# Side-chain chemistry at a nanobody interface with deoxyribose-phosphate aldolase

The site considered here on Corynebacterium deoxyribose-phosphate aldolase consists mostly of loops, with carboxylates lying close to an exposed tyrosine and several nonpolar side chains. A binder must cover that surface while compensating the polar groups for the water they lose. Here a 115-residue nanobody is mutated in successive candidates, each compared with the parent sequence, meaning the best design up to that point. All structures and binding effects are computed estimates, with no experimental test.

Target sequence: MEEVRSQSAGQHRVLVSPHHVLAAEGAEHVIAVAGYPTGRHHSLVKAAEARLAVQSGAAEVWVAVDALLGDATSLLSELVTLREACPLPVRLGLILPEYPALPVVEYVRAAEQAGYQCLIETGSVVSDDEAPDTQLSIESL

Starting nanobody: EVQLVESGGGLVQTGDSLRLSCAASGSGVVIYNAAWFRQAPGKQRELVARVARDGSTTYADFAKVRFTISRDTAKQTVYLQMSSLRPEDTAVYYCAVKGRLNAYWGQGTQVTVSS

Structure prediction before any mutation:
């Protein structure tokens, strides 16, 4: 699950699985994933995974959620659980589900309300898609 | 904007085959990630099959043997070939295509399988 590095602005960013954080120790900014790829783990399991990744040196965690979750309140509750497990200054990002049951605007709203820093898009089929109306930064996997 | 139109649904008998089509349109559209979902009355929408950018496919357990998803990027069309249909397959079938952040959905096509 090791992912693409970005070298913009001279910062080396590495995306890794939670158990590979120590292997990426030489990077300036380590990002771990939690609940990826399926998002079908209990919120507390994702929270523990994220907390351990931060303890191992991750500065940022990207959270996957269950695409079939049809309840915006439950979505927000989960995102808050992860925020509490990974207090600032740890950055959090929400991985948008591929085919979500909720409209994307609900994911954006929940991430903003829970104090997340970015949204993560996965795969692109349409080159002229517009970004959602949000102050969150948009990252790619 | 991406617009999806499903077709090919209808009333069939148990054991029949049916091919669903989903035509995508819009400037600059290339279908890489696509999926079929279905929703029976009173039930949650569920994944039937998906095809990823690299061409790999994933199927729900009920679909693994009997259904095949495919795509034709030249025609901007996604297909679901359904064989050995059962009354339990009765549902509205939705095509979905993954854009950058949004998923785009068709309006659905009804499939009804009589016993």
């Amino acid at each position: 699950m090791e992912e693409v590095r970005s070298q913009s602005a001279g910062q080396h960013r590495v995306l890794v699985s939670p158990h590979h954080v120590l292997a990426a120790e030489g990077a300036e900014h380590v990002i771990a994933v939690a609940g990826y790829p399926t998002g079908r783990h209990h919120s507390l399991v994702k929270a523990a995974e994220a907390r351990l990744a931060v303890q191992s040196g991750a500065a940022e965690v990207w959270v996957a959620v269950d695409a079939l979750l049809g309840d915006a309140t439950s979505l927000l509750s989960e995102l808050v659980t992860l925020r509490e497990a990974c207090p600032l200054p740890v950055r959090l990002g929400l991985i948008l589900p591929e085919y979500p049951a909720l409209p994307v605007v609900e994911y954006v709203r929940a991430a903003e309300q829970a104090g997340y820093q970015c949204l993560i898009e996965t795969g692109s089929v349409v080159s002229d898609d517009e970004a959602p109306d949000t102050q969150l930064s948009i990252e790619s996997l | 904007e991406v617009q999806l139109v499903e077709s090919g649904g209808g009333l069939v008998q148990t054991g029949d085959s049916l091919r669903l089509s989903c035509a995508a349109s819009g400037s600059g559209v290339v279908i890489y990630n696509a999926a079929w979902f279905r929703q029976a009355p009173g039930k949650q929408r569920e994944l039937v099959a998906r095809v990823a950018r690299d061409g790999s496919t994933t199927y729900a357990d009920f679909a693994k043997v009997r259904f095949t998803i495919s795509r034709d990027t030249a025609k901007q069309t996604v297909y679901l070939q359904m064989s050995s249909l059962r009354p339990e397959d009765t549902a509205v079938y939705y095509c979905a295509v993954k854009g950058r952040l949004n998923a785009y959905w068709g309006q659905g096509t009804q499939v009804t399988v009589s016993s």

Numbering is sequential along each chain rather than by an antibody scheme. In the starting model, the nanobody surrounds target Tyr99 with Ala35, Phe37, Ala96, Lys98, Ala103 and Trp105, and hydrogen-bonds to it through the backbone of Asn33 and Ala34. Nanobody Arg50 forms a salt bridge with target Glu98.

## CDR contacts along the acidic loops

The first candidate combines Val29Lys, Asn33Arg, Arg53Ser and Arg100Asn, and predicted affinity rises. In CDR1, Asn33 had offered a backbone hydrogen bond to target Tyr99, whereas Arg33 forms a salt bridge with target Glu98 and bonds to the backbone of Gly123. In CDR3, Asn100 settles against target Ser127, replacing an arginine that only grazed the surface. Positions 29 and 53 make no stable contact, while nanobody Lys98 gains a bond to the backbone of target Glu98. The new charge pair is a plausible contributor, but no mutation is isolated. All four enter the parent sequence.

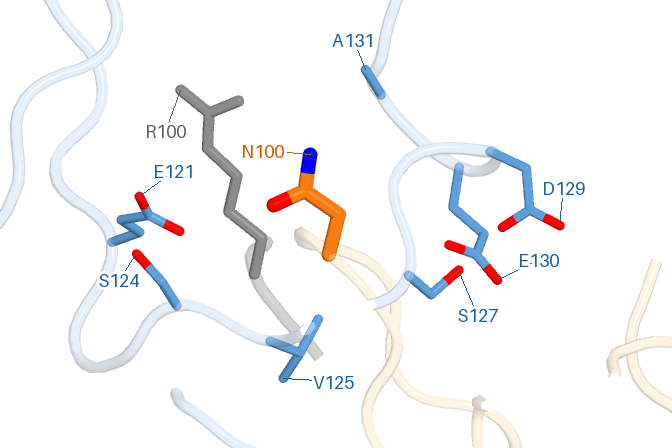
Arg100Asn near target Ser127, Asp129 and Glu130, with the old side chain gray, the new one orange and target residues blue. Each close-up shows one of several predicted models, with close polar atoms joined by dashes; a bond that most other predictions lack is treated as absent in the text.

Asn100Phe is predicted to bind far worse. The contact with target Ser127 gives way to a model with no reliable docking arrangement. Since both arginine and asparagine permit docking, this polar stretch may reject the ring for its hydrophobicity or rigid shape.

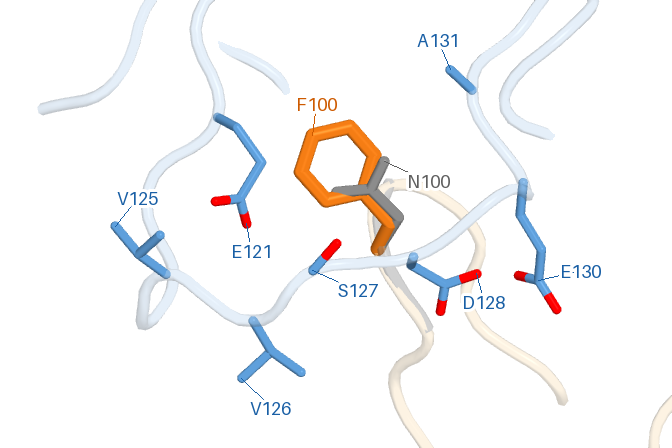
Asn100Phe beside target Val126, Ser127 and Asp128.

With Arg33Leu, predicted affinity falls sharply and the nanobody's placement becomes uncertain. Leucine can reproduce neither the salt bridge to target Glu98 nor the side-chain bond to the Gly123 backbone, which suggests a need for polar groups here.

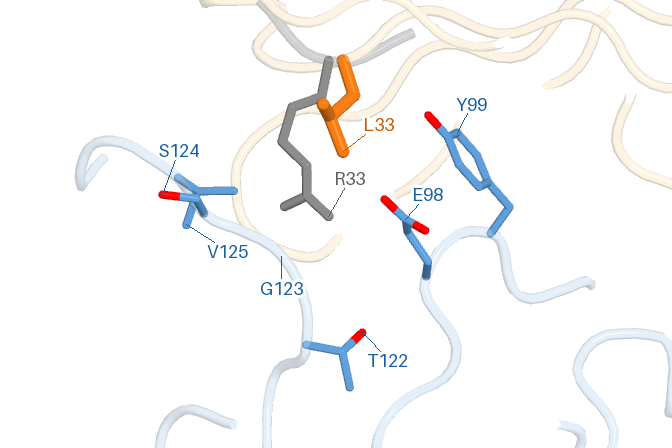
Arg33Leu near target Glu98, Gly123 and Ser124.

## The Tyr99 pocket and its rim

Ala34Lys together with Ala35Pro is predicted to diminish binding greatly, and no dependable complex emerges. Both CDR1 alanines had engaged target Tyr99, one through its backbone and the other by packing. Lysine adds bulk and proline removes a backbone NH, so either could disturb the pocket.

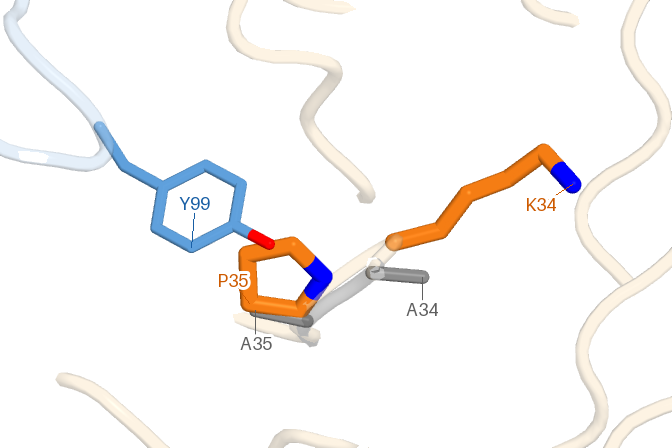
Ala34Lys and Ala35Pro beside target Tyr99, with the variant overlaid on the earlier pose.

The pair Ala34Met and Asn102His is also much inferior by the score. In the parent sequence, Ala34 bonds to target Tyr99, while CDR3 Asn102 lies against target Val104 and bonds to the Glu130 backbone. The larger replacements yield no well-defined complex, and this candidate cannot separate their effects.

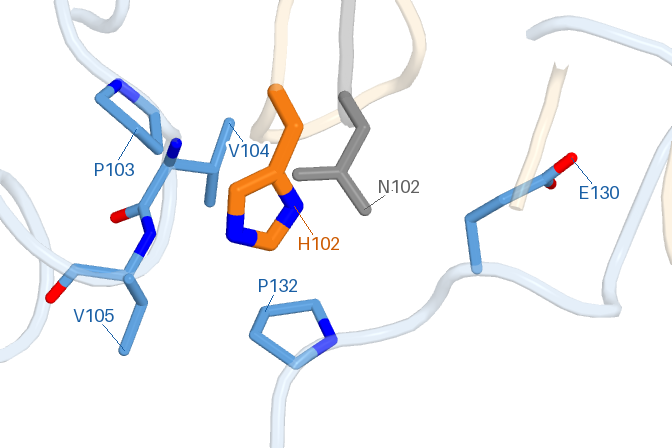
Asn102His near target Val104, Glu130 and Pro132, with the variant overlaid on the earlier pose.

Ala103Ile is predicted to bind much worse. The CDR3 alanine packs directly against target Tyr99, and with isoleucine the docking is unresolved. A branched side chain probably takes space that the ring needs.

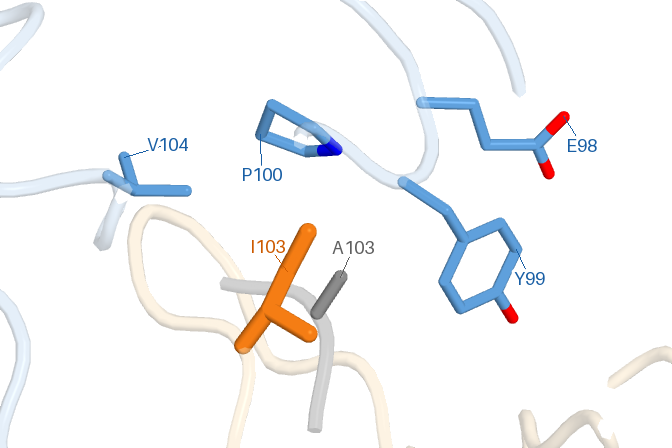
Ala103Ile near target Tyr99 and Pro100.

Predicted affinity decreases steeply with Lys98His. This CDR3 lysine rests along target Glu98 and Tyr99 and bonds to the Glu98 backbone. Histidine, shorter and mostly neutral, probably cannot do both jobs, and the model finds no convincing fit.

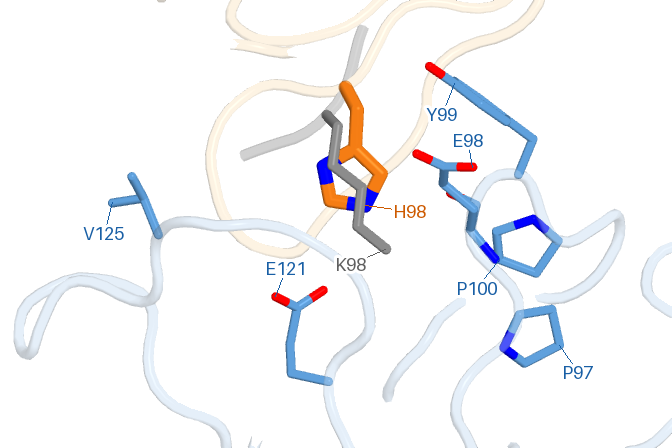
Lys98His near target Glu98, Tyr99 and Glu121.

Combining Tyr32Thr with Arg33Val is predicted to diminish binding severely. The mutations remove the CDR1 ring that covers target Val126 and the arginine that holds Glu98 and Gly123, leaving the orientation uncertain. Given the leucine result, losing Arg33 may be enough, so the value of Tyr32 remains unclear.

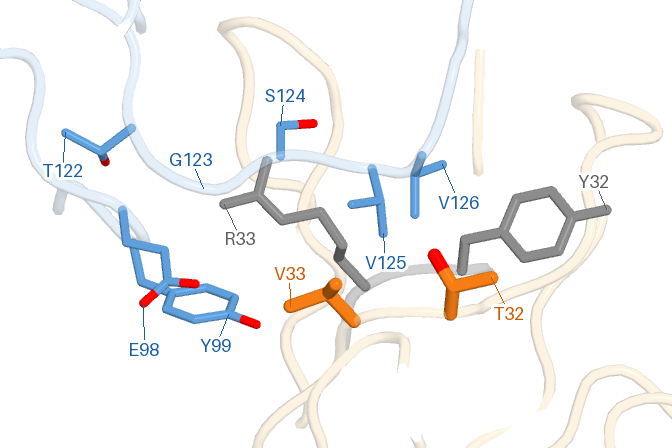
Tyr32Thr and Arg33Val near target Glu98, Gly123 and Val126.

## The surface around Glu98 and Glu121

Leu101Arg is predicted to boost binding. The CDR3 leucine had packed against target Leu96, Val104, Glu121 and Pro132. Arginine keeps the last two contacts, adds Asp129, forms a salt bridge with Glu121 and bonds to the Glu130 backbone. Its charged tip appears better suited to this acidic patch. The nanobody also shifts: Arg33 leaves target Glu98 to pair with Asp129 and contact Ser124 and Val126, while nanobody Tyr32 loses Val126. The gain may therefore reflect the whole rearrangement. Arg101 joins the parent sequence.

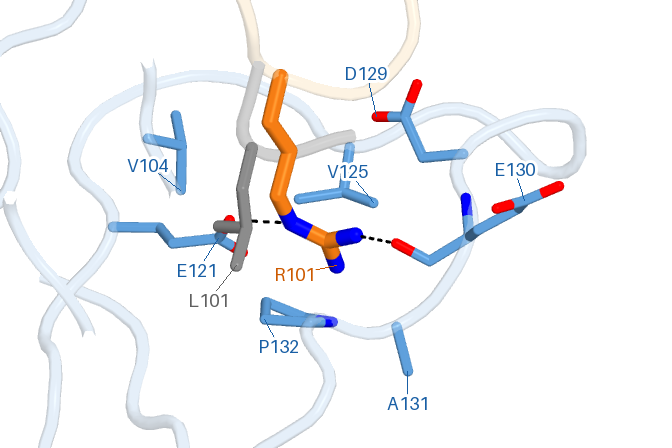
Leu101Arg among target Glu121, Asp129, Glu130 and Pro132.

Lys98Arg preserves the charge, and predicted affinity drops substantially. The arginine retains the target's Tyr99 contact and Glu98 backbone bond, and adds a bond to the Pro97 backbone and a salt bridge with Glu121. However, nanobody Arg33 loses target Val126 and Asp129, and nanobody Arg50 no longer packs against Glu98. The broader guanidinium may gain its local contacts at the expense of the overall fit.

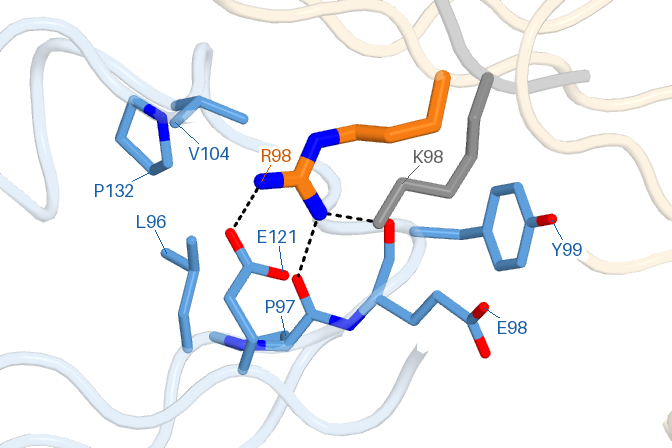
Lys98Arg near target Pro97, Glu98, Tyr99 and Glu121.

A candidate carrying Arg33Thr, Ala35Trp, Lys98Met and Arg101Tyr is predicted to bind far worse. It removes the cations that engage target Asp129, Glu98 and Glu121, and puts a large indole where alanine met Tyr99. Any of these could account for the lack of a credible complex.

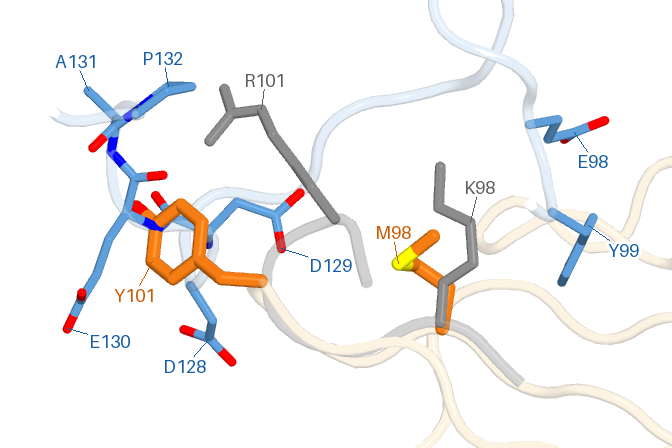
Arg101Tyr and Lys98Met near target Glu98, Tyr99, Asp129 and Pro132, with the variant overlaid on the earlier pose.

For Lys29Glu, Ala35Phe, Gly99Pro and Arg101Gln together, predicted affinity again falls a long way, with no settled binding mode. Glutamate replaces a lysine that brushed target Asp128, phenylalanine may crowd target Tyr99, and glutamine cannot form the salt bridge with Glu121. Nanobody Gly99 had no lasting contact, but proline could constrain CDR3. The individual costs are unknown.

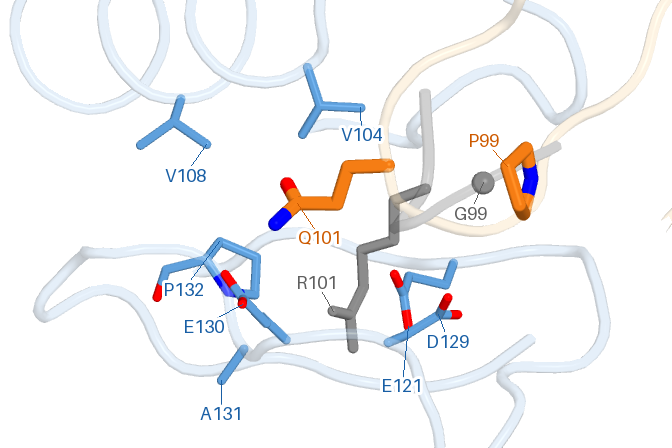
Arg101Gln and Gly99Pro near target Glu121, Asp129 and Glu130, with the variant overlaid on the earlier pose.

Ala34Met paired with Lys98Arg is far inferior by the score. Both enlarge residues that engage target Glu98 or Tyr99. Arg98 alone was costly but still docked, so the uncertain placement here suggests that methionine adds a further problem.

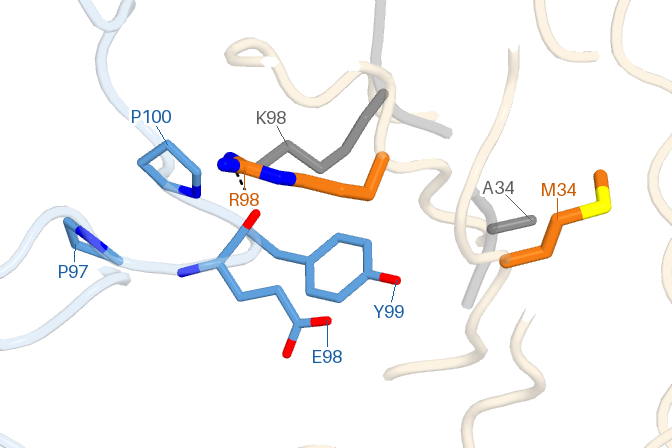
Lys98Arg and Ala34Met beside target Glu98 and Tyr99.

Predicted affinity decreases with Arg50Ser. The CDR2 arginine packs and pairs with target Glu98, whereas serine makes no persistent contact. Nanobody Arg33 switches to Glu98, abandoning target Ser124, Val126 and Asp129, while nanobody Tyr32 and Asn100 pick up contacts with Val126. This compensation appears incomplete, suggesting that Arg50 both satisfies Glu98 and frees Arg33 for the other loop.

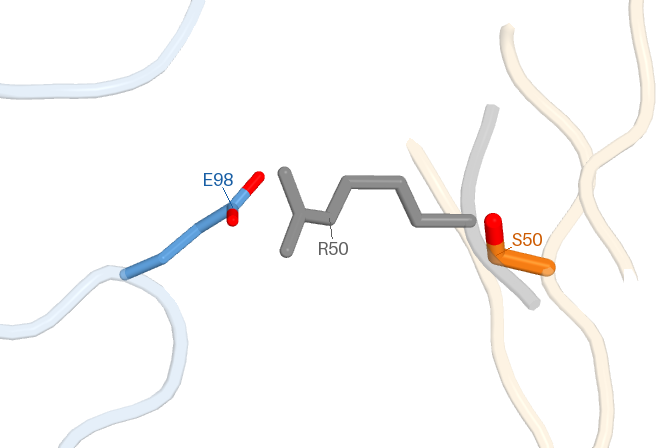
Arg50Ser opposite target Glu98.

## CDR1 and CDR3 around the tyrosine

The combination of Lys29Arg, Ala34Ser, Ala96Asp and Arg101Leu is predicted to diminish binding heavily, and its docking is unreliable. Position 29 had only skimmed target Asp128, while both alanines engaged Tyr99. Leucine forfeits the salt bridge with target Glu121 but allowed docking earlier. A carboxylate in place of Ala96, against the tyrosine ring, is therefore a reasonable though unproven suspect.

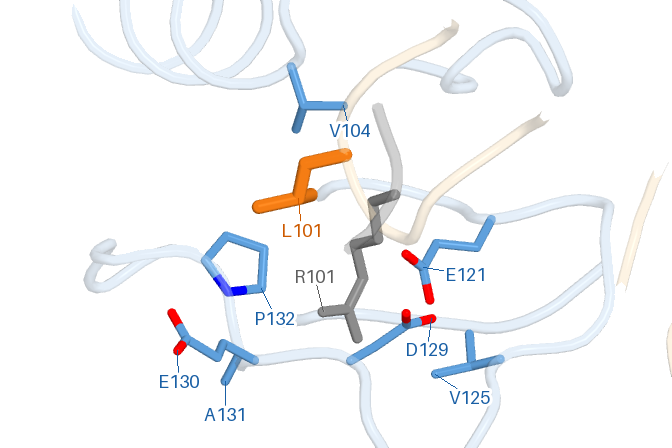
Arg101Leu near target Glu121, Asp129 and Pro132, with the variant overlaid on the earlier pose.

Ala34Met alone is predicted to bind much worse. The backbone hydrogen bond to target Tyr99 disappears, and nanobody Arg33 trades target Ser124, Val126 and Asp129 for Glu98. New contacts from nanobody Lys29 to target Glu130 and from Tyr32 to Val126 do not offset this. The longer side chain probably displaces the CDR1 backbone, which could also contribute to both earlier Met34 results.

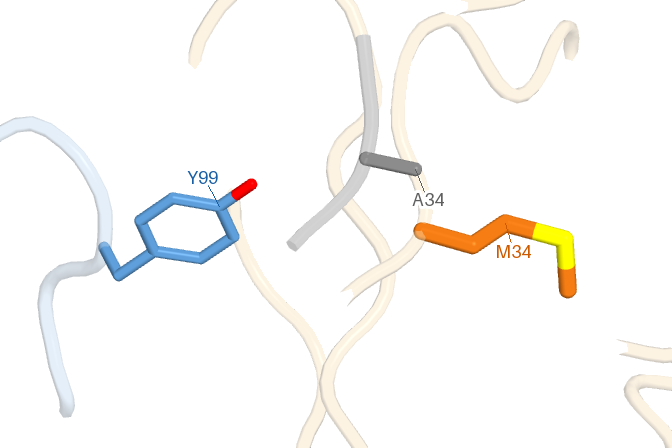
Ala34Met beside target Tyr99.

With Ala34Gly and Gly99Ser, predicted affinity increases. Gly34 retains the backbone bond to target Tyr99, and nanobody Ser99, like the glycine before it, has no stable target contact. The gains lie elsewhere: nanobody Lys29 packs against target Asp128 and bonds to its backbone, and the backbone of nanobody Ser53 bonds to target Ser124. Subtle loop adjustments may be responsible, but the contacts do not reveal which mutation matters. Both are retained.

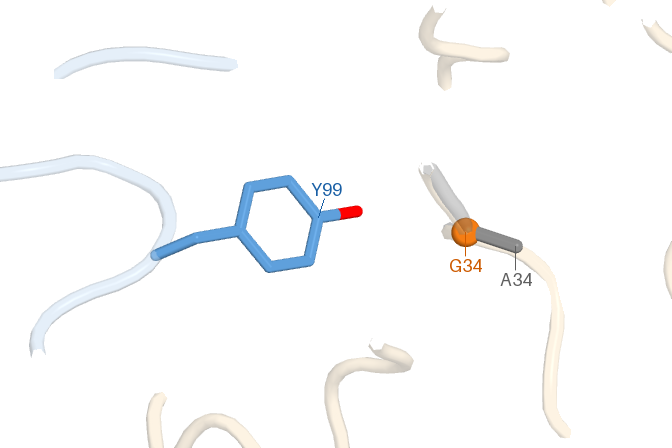
Ala34Gly beside target Tyr99.

## The complete interface

This last candidate is the best overall. It is predicted to bind far better than the starting nanobody, and its interface is modeled with confidence. It carries Val29Lys, Asn33Arg, Ala34Gly, Arg53Ser, Gly99Ser, Arg100Asn and Leu101Arg.

Final nanobody: EVQLVESGGGLVQTGDSLRLSCAASGSGKVIYRGAWFRQAPGKQRELVARVASDGSTTYADFAKVRFTISRDTAKQTVYLQMSSLRPEDTAVYYCAVKSNRNAYWGQGTQVTVSS

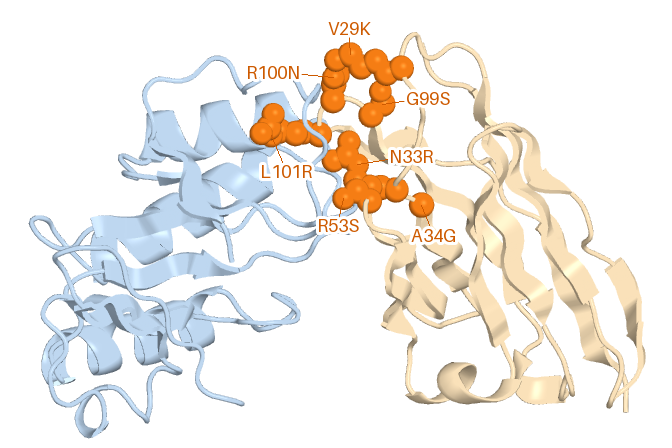
The final complex, with the target pale blue, the nanobody pale orange and side chains that differ from the start as orange spheres.

The predictions favor a close-fitting pocket for target Tyr99. On the nanobody, this means small residues at 34, 35, 96 and 103, framework aromatics at 37 and 105, and lysine at 98. The evidence against added bulk is direct at 34 and 103, but comes only from combined mutations at 35 and 96.

Around that pocket, the models favor long cations matched to particular target carboxylates: Arg50 with Glu98, Arg33 with Asp129, Arg101 with Glu121 and, less firmly established, Lys29 with Glu130. Small polar nanobody residues supply hydrogen bonds, Ser53 to target Ser124 and Val125, Asn100 to Glu130, and Asn102 to Val104.

The predictions argue against hydrophobic replacements at nanobody positions 33 and 100, shortening Arg50, and exchanging Lys98 for histidine or even arginine. An extra salt bridge appears useful only when the rest of the interface can accommodate it.